# Nanobody substitutions at the surface of a flavin reductase family protein

The nanobody covers a mixed surface of helices, strands and loops on a flavin reductase family protein from Hyphomicrobiales, mainly through its CDR3 loop. All structures and changes in binding described here come from computation, and none has been measured.

Target: MTLAAQPALKSVASSDFKQAMRYLAGAVTIVTTGSGAERRGLTATAVCSLSADPPRVIACINRNGTTYEMISKSRKLGINILSAGHQSLAMRFAGMKDIGDVDRFDEGRWRTLTTGAPILDDALTAFDCTLNVAIDVGSHAIIVAEIVDIKNNSGGEPLLYMESAFKTIAPAEIRAAAAAMR

Starting nanobody: DVQLVESGGGLVQPGGSLRLSCAASGRTFSDYAMGWFRQAPGKEREFVVAITWDGGIDDAVSLEGRFTISRDNAKNTVYLQINSLRPEDTAVYYCASYPTRQLWDAGDDPVKLYWGQGTLVTVSS

A model of the two together, with the target as the first chain:
Amino acid sequence: MTLAAQPALKSVASSDFKQAMRYLAGAVTIVTTGSGAERRGLTATAVCSLSADPPRVIACINRNGTTYEMISKSRKLGINILSAGHQSLAMRFAGMKDIGDVDRFDEGRWRTLTTGAPILDDALTAFDCTLNVAIDVGSHAIIVAEIVDIKNNSGGEPLLYMESAFKTIAPAEIRAAAAAMR
Amino acid sequence: DVQLVESGGGLVQPGGSLRLSCAASGRTFSDYAMGWFRQAPGKEREFVVAITWDGGIDDAVSLEGRFTISRDNAKNTVYLQINSLRPEDTAVYYCASYPTRQLWDAGDDPVKLYWGQGTLVTVSS
Repeated sequence: MTLAAQPALKSVASSDFKQAMRYLAGAVTIVTTGSGAERRGLTATAVCSLSADPPRVIACINRNGTTYEMISKSRKLGINILSAGHQSLAMRFAGMKDIGDVDRFDEGRWRTLTTGAPILDDALTAFDCTLNVAIDVGSHAIIVAEIVDIKNNSGGEPLLYMESAFKTIAPAEIRAAAAAMR
Repeated sequence: DVQLVESGGGLVQPGGSLRLSCAASGRTFSDYAMGWFRQAPGKEREFVVAITWDGGIDDAVSLEGRFTISRDNAKNTVYLQINSLRPEDTAVYYCASYPTRQLWDAGDDPVKLYWGQGTLVTVSS
């Protein structure tokens, strides 16, 4: 059998994929869009840089949700990079605190910059973006976002996700001390 | 799928303490997290505290450390120790189970939480 005659390769089982993905550490973000009562947002780690010139980032988002629909409609989005102190907010936007008619945006201090997309005021950094292109690939879309404004905040450690758990660079006692200073 | 039974509620005086228990049935106890919520009369249900399978804790800042969550995996039980009870802590307390959420698979559907029936805590003056 030559290399060119090899049988078609099969994808791994979904369960094996999910187990392996536990070890891909990710920076936790909240992707936001819409305005006013039509604000939508979700917690995501599938965000990475695309290019500096033009300034673009990628977010991979499930097409079967209201956040994707609103990104497509409004053609704007915020990408809010979370700090270690934002675990509660990350859980909320991951749907872990949704009860009845709770508005996810009731937690956190939200503002706008240039596009009108919701921007988290105390994010580690936040990108205010226009939608460049959305590429539908099965159940998900690759969102190519062009950054038109940025809000940086000084200091802080990132919120990370790995092994199906939130992680920090700083030890838990440092995070607890920061919470106690409120 | 998951059945949760809370216990330990009751009538208590201000400054007192209570320990609530939540017994979970089945293998799903090792899912992502267990949490406590509460609903005071005339108010919406609110988050109190959660504990992940690896022991990470997320609590509501306004509770000032008076609420301590722990879990006993051998007994499939989560506990809520409530200290220095105040009249505003009067509520029905609900245990909840969170199935695993994969944050690299970003979507905005609510996680379907599994709820217990609740246990009433009354703090009387």

Numbering is sequential along each chain and follows no antibody scheme. Binder sites are given as positions, while names such as M96 denote target residues. Each trial modifies the reference, the best design so far, and is compared with it.

## CDR3 and the surface around H140 and N62

Trial 1 combines T to D at position 100, which has no stable contact, with D to V at position 105, which hydrogen-bonds to H140. The pair is predicted to be deleterious. No reliable pose emerges, and the two effects cannot be separated.

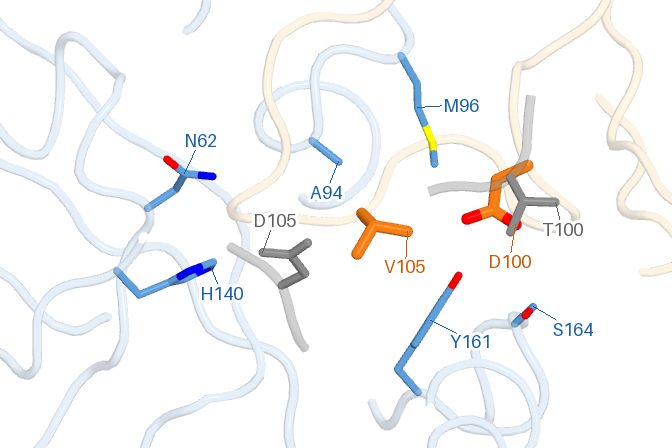
Positions 100 (T to D) and 105 (D to V) are overlaid on the earlier pose near H140 and S164, with old side chains gray, new ones orange and target residues blue. These views use one predicted model apiece and draw its polar contacts as dashes; the text counts only contacts that most of the models share.

Trial 2 substitutes Y to V at position 98, D to S at 105 and D to E at 108. The old residues contact M96, H140 and the G65 to T67 stretch, respectively. The variant scores below the reference and cannot be placed confidently, perhaps because several anchors change together.

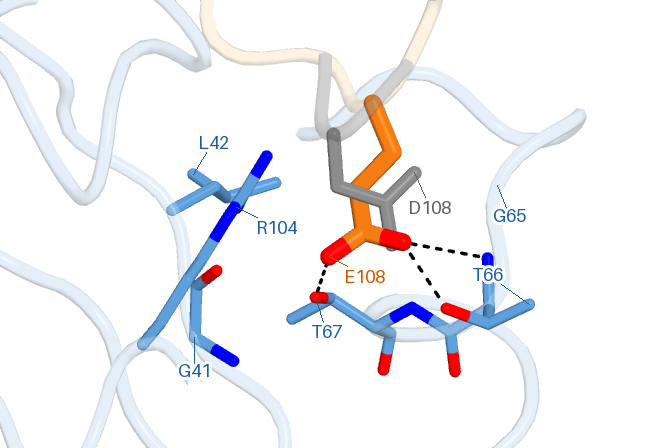
D to E at position 108 is shown with L42, T66 and T67.

Trial 3 makes T to E at position 100, previously unengaged, and A to G at 106, where alanine packs against A44 and pairs backbones with N62. The result scores far above the reference and replaces it. Glutamate forms a salt bridge with R22 and a hydrogen bond with S164, while glycine keeps the N62 pairing. Added charge complementarity and a roomier turn may both contribute.

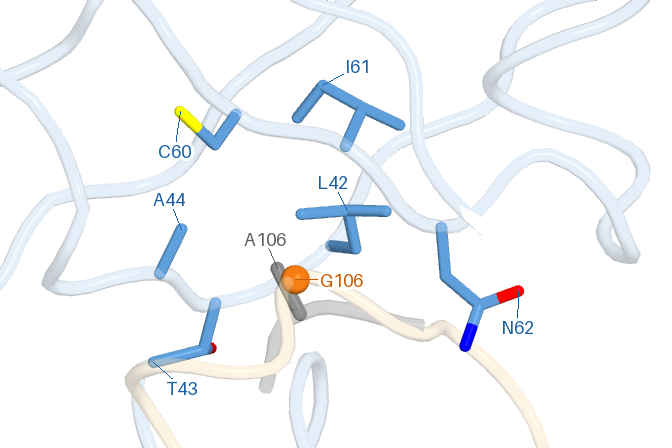
A to G at position 106 is shown beside A44 and N62.

Trial 4 introduces T to Y at position 52, G to Q at 106 and D to Y at 108. Threonine only grazes the target, glycine bonds to N62, and aspartate bonds to T66 and T67. The combination is predicted to be strongly deleterious. Its pose is uncertain, and crowding by the larger side chains is one possible cause.

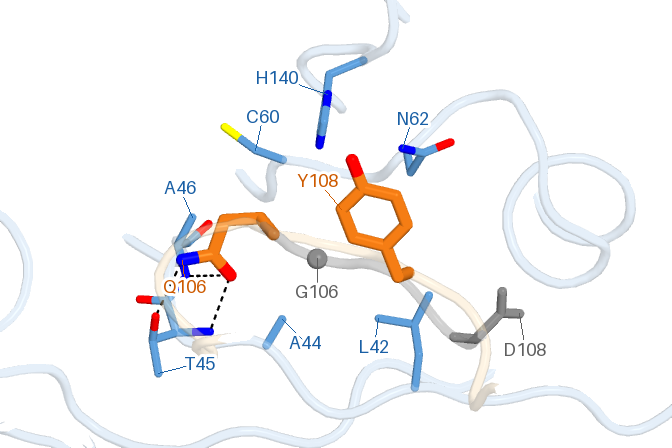
G to Q at position 106 and D to Y at 108 appear near L42, C60 and N62.

## The R22 and M96 side of the site

Trial 5 makes Y to F at position 98, which rests on M96, E to D at 100, which pairs with R22, and R to G at 101, which lies against A94 and M96. It scores far below the reference, with no dependable pose. A shorter acid and a missing side chain at 101 could each weaken this region.

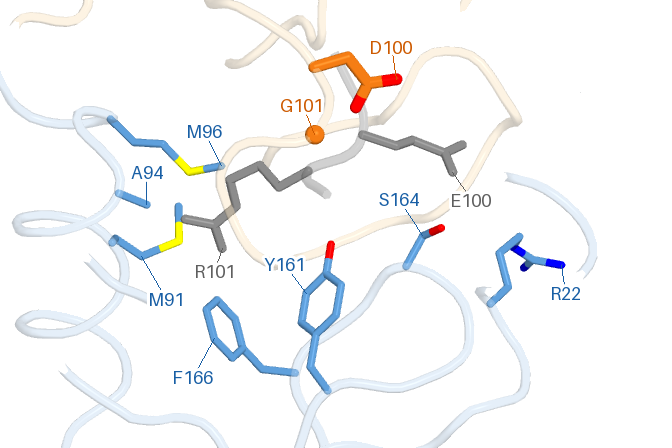
E to D at position 100 and R to G at 101 are shown with R22, A94 and M96.

Trial 6 combines I to T at position 57, R to P at 101 and G to S at 107. Of the old residues, only arginine makes substantial contact, including a backbone bond to Y161. The prediction is deleterious. Proline keeps that bond but packs on Y161 instead of A94 and M96, serine meets N62, and threonine is unengaged. Lost coverage of M96 may matter.

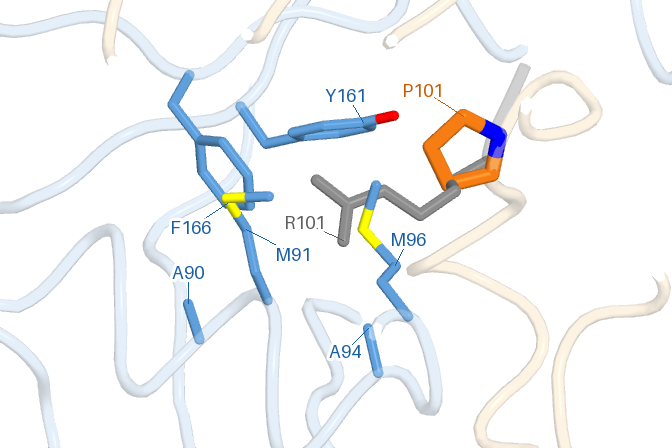
R to P at position 101 is shown among A94, M96 and Y161.

Trial 7 tests D to Y at position 54 in CDR2, where aspartate forms a salt bridge with R22. It scores below the reference. Tyrosine packs against R22, which apparently does not compensate for the lost charge pairing.

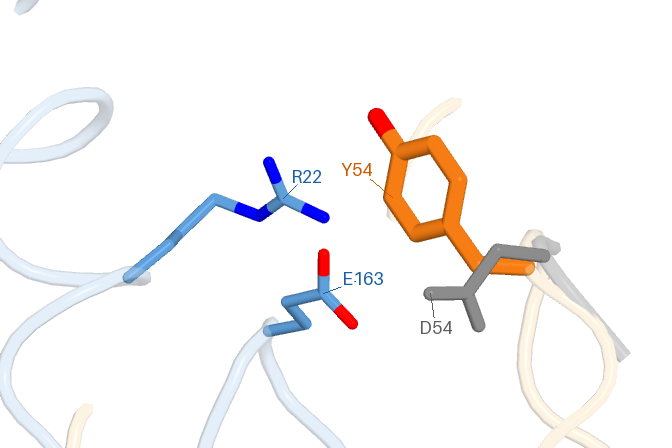
D to Y at position 54 is shown near R22 and E163, with the old binder overlaid on the new pose.

## The CDR3 turn and its polar anchors

Trial 8 substitutes D to G at position 105, G to Q at 106 and G to E at 107. Aspartate bonds to N62 and H140, the first glycine bonds to N62, and the second makes only glancing contact. The set is predicted to be deleterious. Position 105 now pairs with the T43 backbone, glutamine lies against H140, and glutamate grazes N62. Position 100 loses its salt bridge, suggesting a wider loop rearrangement.

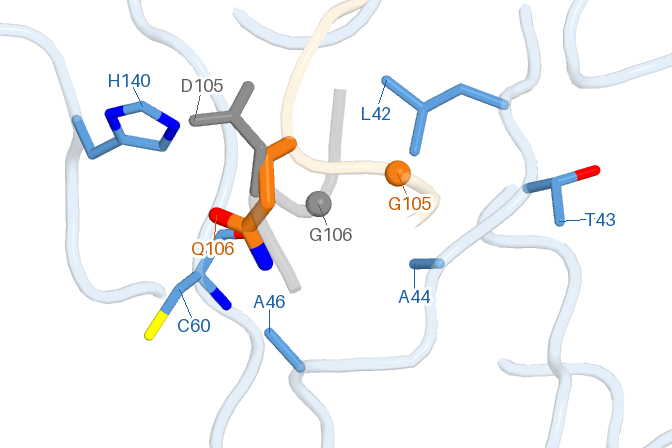
D to G at position 105 and G to Q at 106 are shown near T43 and H140, with the old binder overlaid on the new pose.

Trial 9 makes only G to S at position 106, the backbone partner of N62. The variant falls far below the reference. Serine keeps that pairing and adds contacts with C60 and I61, so the contacts do not explain the loss. The turn may need glycine's small size or backbone freedom.

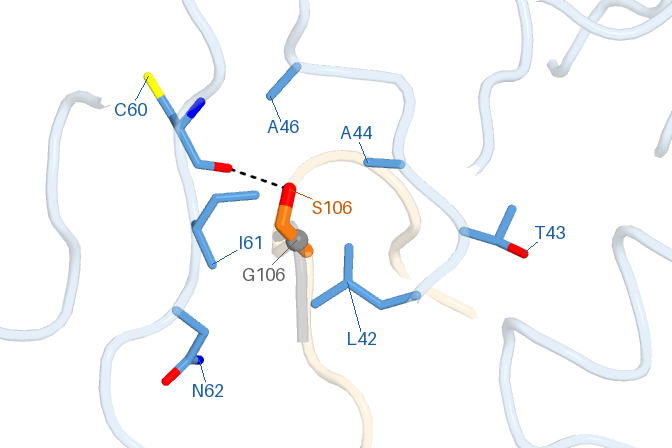
G to S at position 106 is shown against C60, I61 and N62.

Trial 10 combines D to S at position 58, D to L at 105 and L to W at 113. The old residues contact A165 and F166, N62 and H140, and M96, respectively. It scores below the reference. Serine preserves its contacts, leucine packs on H140 without side-chain hydrogen bonds, and tryptophan stays on M96. Positions 98 and 111 lose contact with M96 and G95, possibly displaced by the bulkier tryptophan.

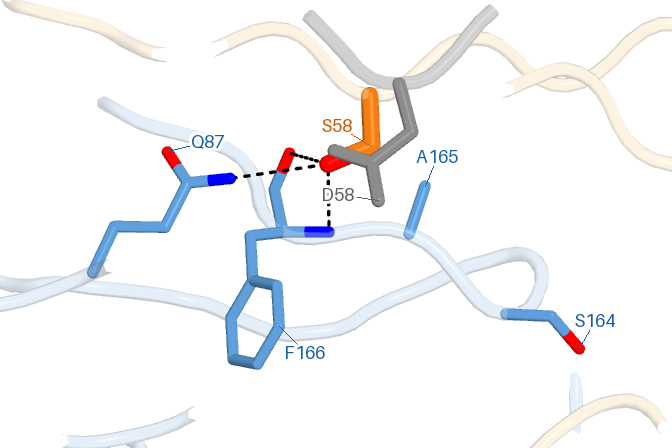
D to S at position 58 is shown beside A165 and F166.

Trial 11 isolates D to V at position 105, the partner of N62 and H140. A strongly deleterious effect is predicted, and no reliable pose is found. Valine cannot make side-chain hydrogen bonds, but neither can leucine, which retained a pose, so branching next to the backbone may be the greater problem.

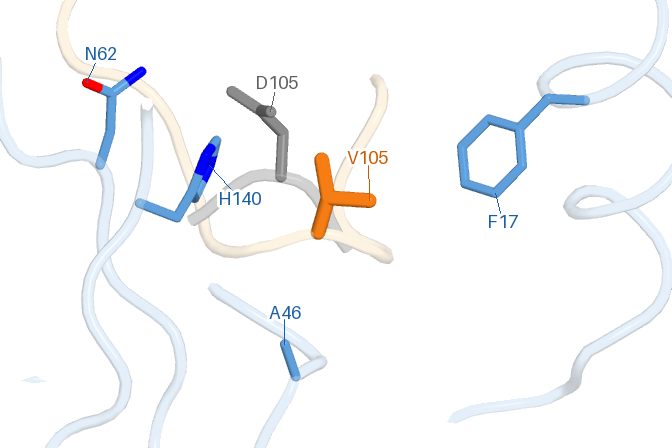
D to V at position 105 is shown near N62 and H140.

Trial 12 makes D to T at position 108, whose carboxylate bonds to both backbone and side chains of T66 and T67. This scores far below the reference and leaves the pose unresolved. A neutral hydroxyl probably cannot reproduce that network.

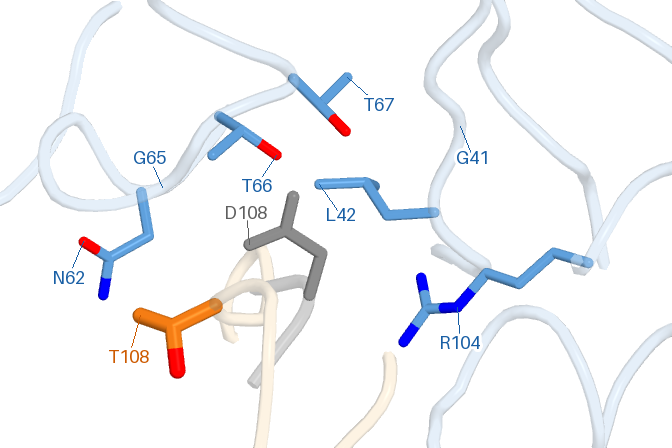
D to T at position 108 is shown with G65, T66 and T67.

## The nonpolar patches and neighbouring CDR2

Trial 13 tests W to F at position 104, where tryptophan packs against F17, K18 and M21. The substitution is predicted to be beneficial and enters the reference. Phenylalanine is modelled against T43 to T45, A94, Y161 and F166, although position 100 loses its R22 and S164 contacts. The smaller ring may let the loop settle more easily.

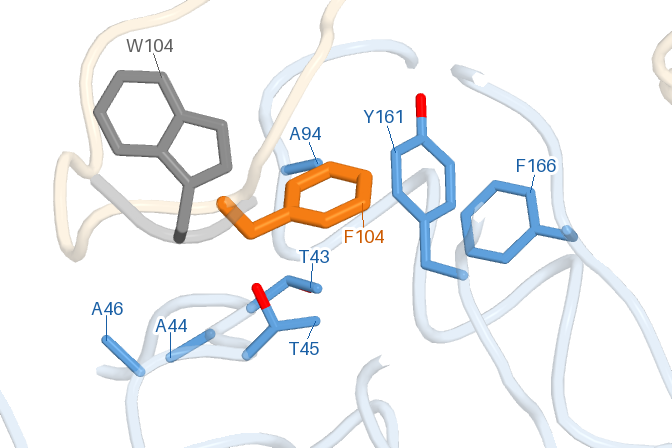
W to F at position 104 is shown among T45, A94, Y161 and F166.

Trial 14 pairs Y to V at position 98, which rests on M96, with P to D at 110, which rests on the target's D98. It scores far below the reference. Valine still touches M96, but aspartate only brushes T66, the pose shifts, and framework contacts with M91 and R92 are lost. Removing proline's rigidity or placing an acid near the target's D98 could be responsible.

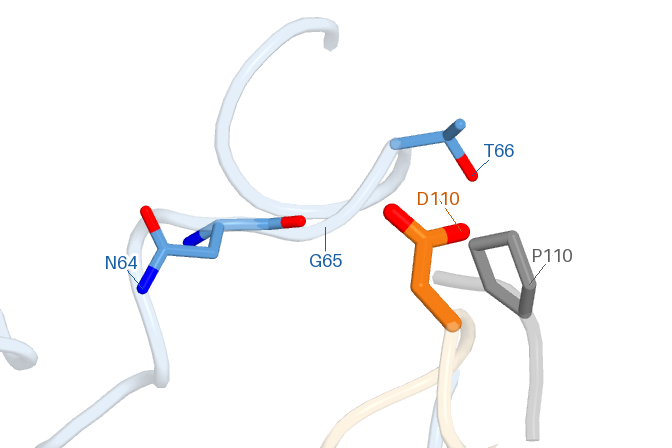
P to D at position 110 is shown near N64, G65 and T66, with the old binder overlaid on the new pose.

Trial 15 makes D to K at position 54, now only lightly touching R22, and G to W at 106, which bonds to N62. The pair is predicted to be strongly deleterious. Neither new residue holds a stable contact. Lysine may be repelled by R22, and tryptophan is probably too large for the turn.

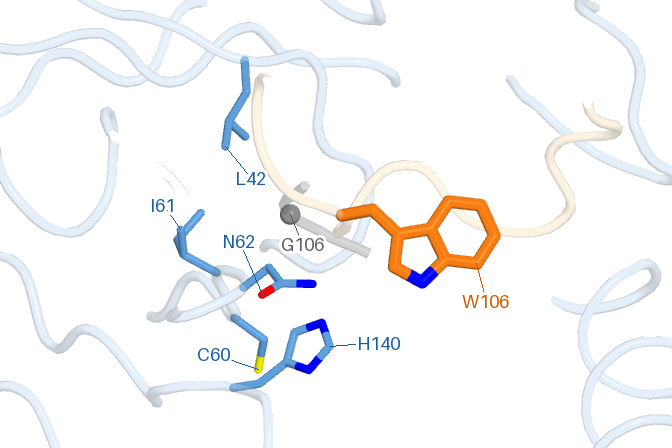
G to W at position 106 is shown near C60, I61 and N62.

Trial 16 combines D to S at position 58, R to L at 101 and G to S at 107. Aspartate contacts A165 and F166, arginine bonds to A94, Y161 and S164, and glycine skims L42 and N62. The variant scores above the reference and succeeds it. The serines change few contacts, while leucine packs against M96 and F166 and keeps the backbone bond to Y161. Positions 54 and 100 regain salt bridges with R22, and the ring at 104 moves to F17 and M21. Leucine plausibly suits this nonpolar patch, though its effect is not isolated.

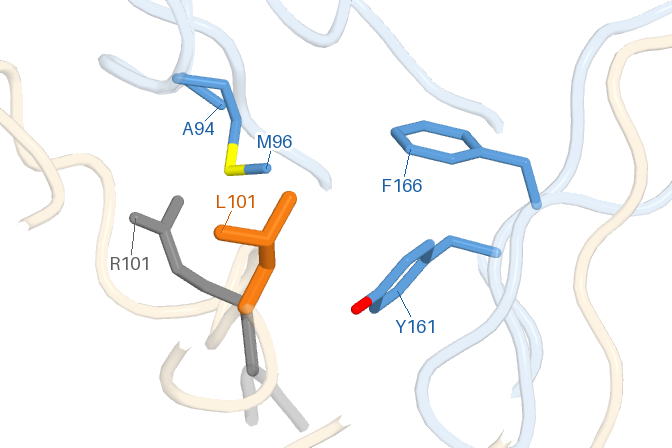
R to L at position 101 is shown with M96, Y161 and F166.

Trial 17 tests G to N at position 56, which has no lasting contact. It is predicted to be neutral, and the reference stands. Asparagine bonds to the E163 backbone, but binder contacts with A165 and Q87 are lost, perhaps offsetting the gain.

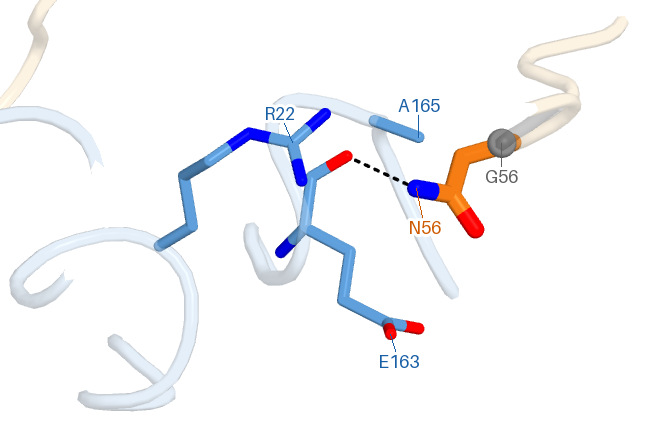
G to N at position 56 is shown near E163 and A165.

Trial 18 combines G to N at position 56, Y to W at 98 and D to L at 105. Glycine is unengaged, tyrosine rests on M96, and aspartate bonds to N62 and H140. The variant scores level with the reference and is not retained. Asparagine again reaches E163, tryptophan covers M96, and leucine keeps only a backbone bond to H140. Aspartate's side-chain bonds thus appear dispensable in this combination.

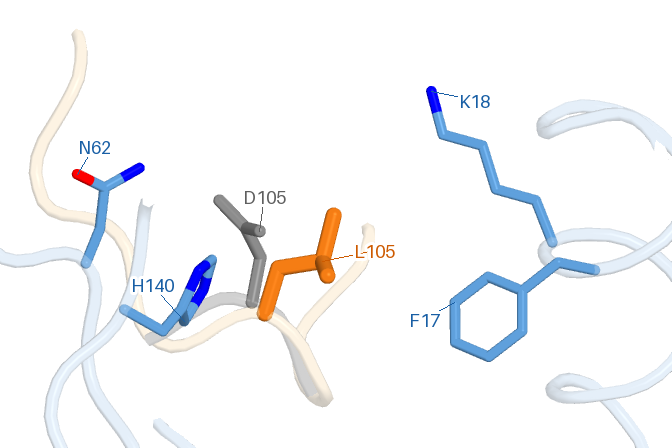
D to L at position 105 is shown with N62 and H140.

## The resulting interface

The best design comes from trial 16 and also carries the substitutions of trials 3 and 13. It scores far above the starting nanobody, with a confidently predicted interface.

Best design: DVQLVESGGGLVQPGGSLRLSCAASGRTFSDYAMGWFRQAPGKEREFVVAITWDGGISDAVSLEGRFTISRDNAKNTVYLQINSLRPEDTAVYYCASYPELQLFDGSDDPVKLYWGQGTLVTVSS

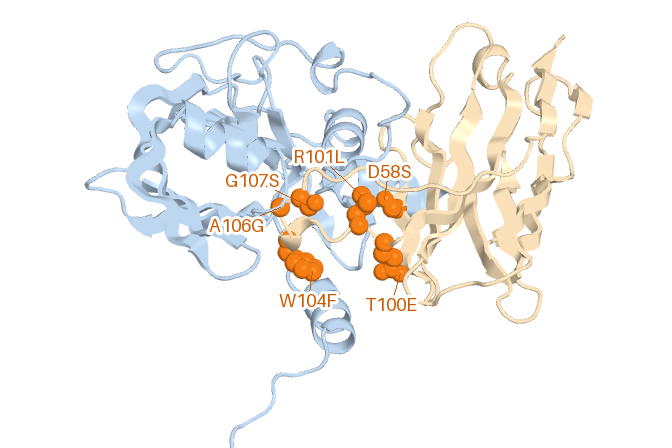
The whole complex is shown with the target pale blue, the binder pale orange and side chains that differ from the start as orange spheres.

The predictions favor a CDR3 with a nonpolar core and acidic anchors. Leucines at positions 101 and 103 cover M96, Y161 and F166, phenylalanine is preferred to tryptophan at 104, and an aromatic residue at 98 rests on M96. Aspartate at 54 and glutamate at 100 complement R22, while aspartate at 108 engages T66 and T67. Glycine at 106 suits the turn against N62. Aspartate at 105 bonds to N62 and H140, though leucine is tolerated there in one combination.

The predictions disfavor tyrosine at 54, valine at 105, threonine at 108 and serine at 106, each deleterious alone. Bulkier residues at 106 and loss of proline at 110 also merit caution, although they are tested only alongside other substitutions.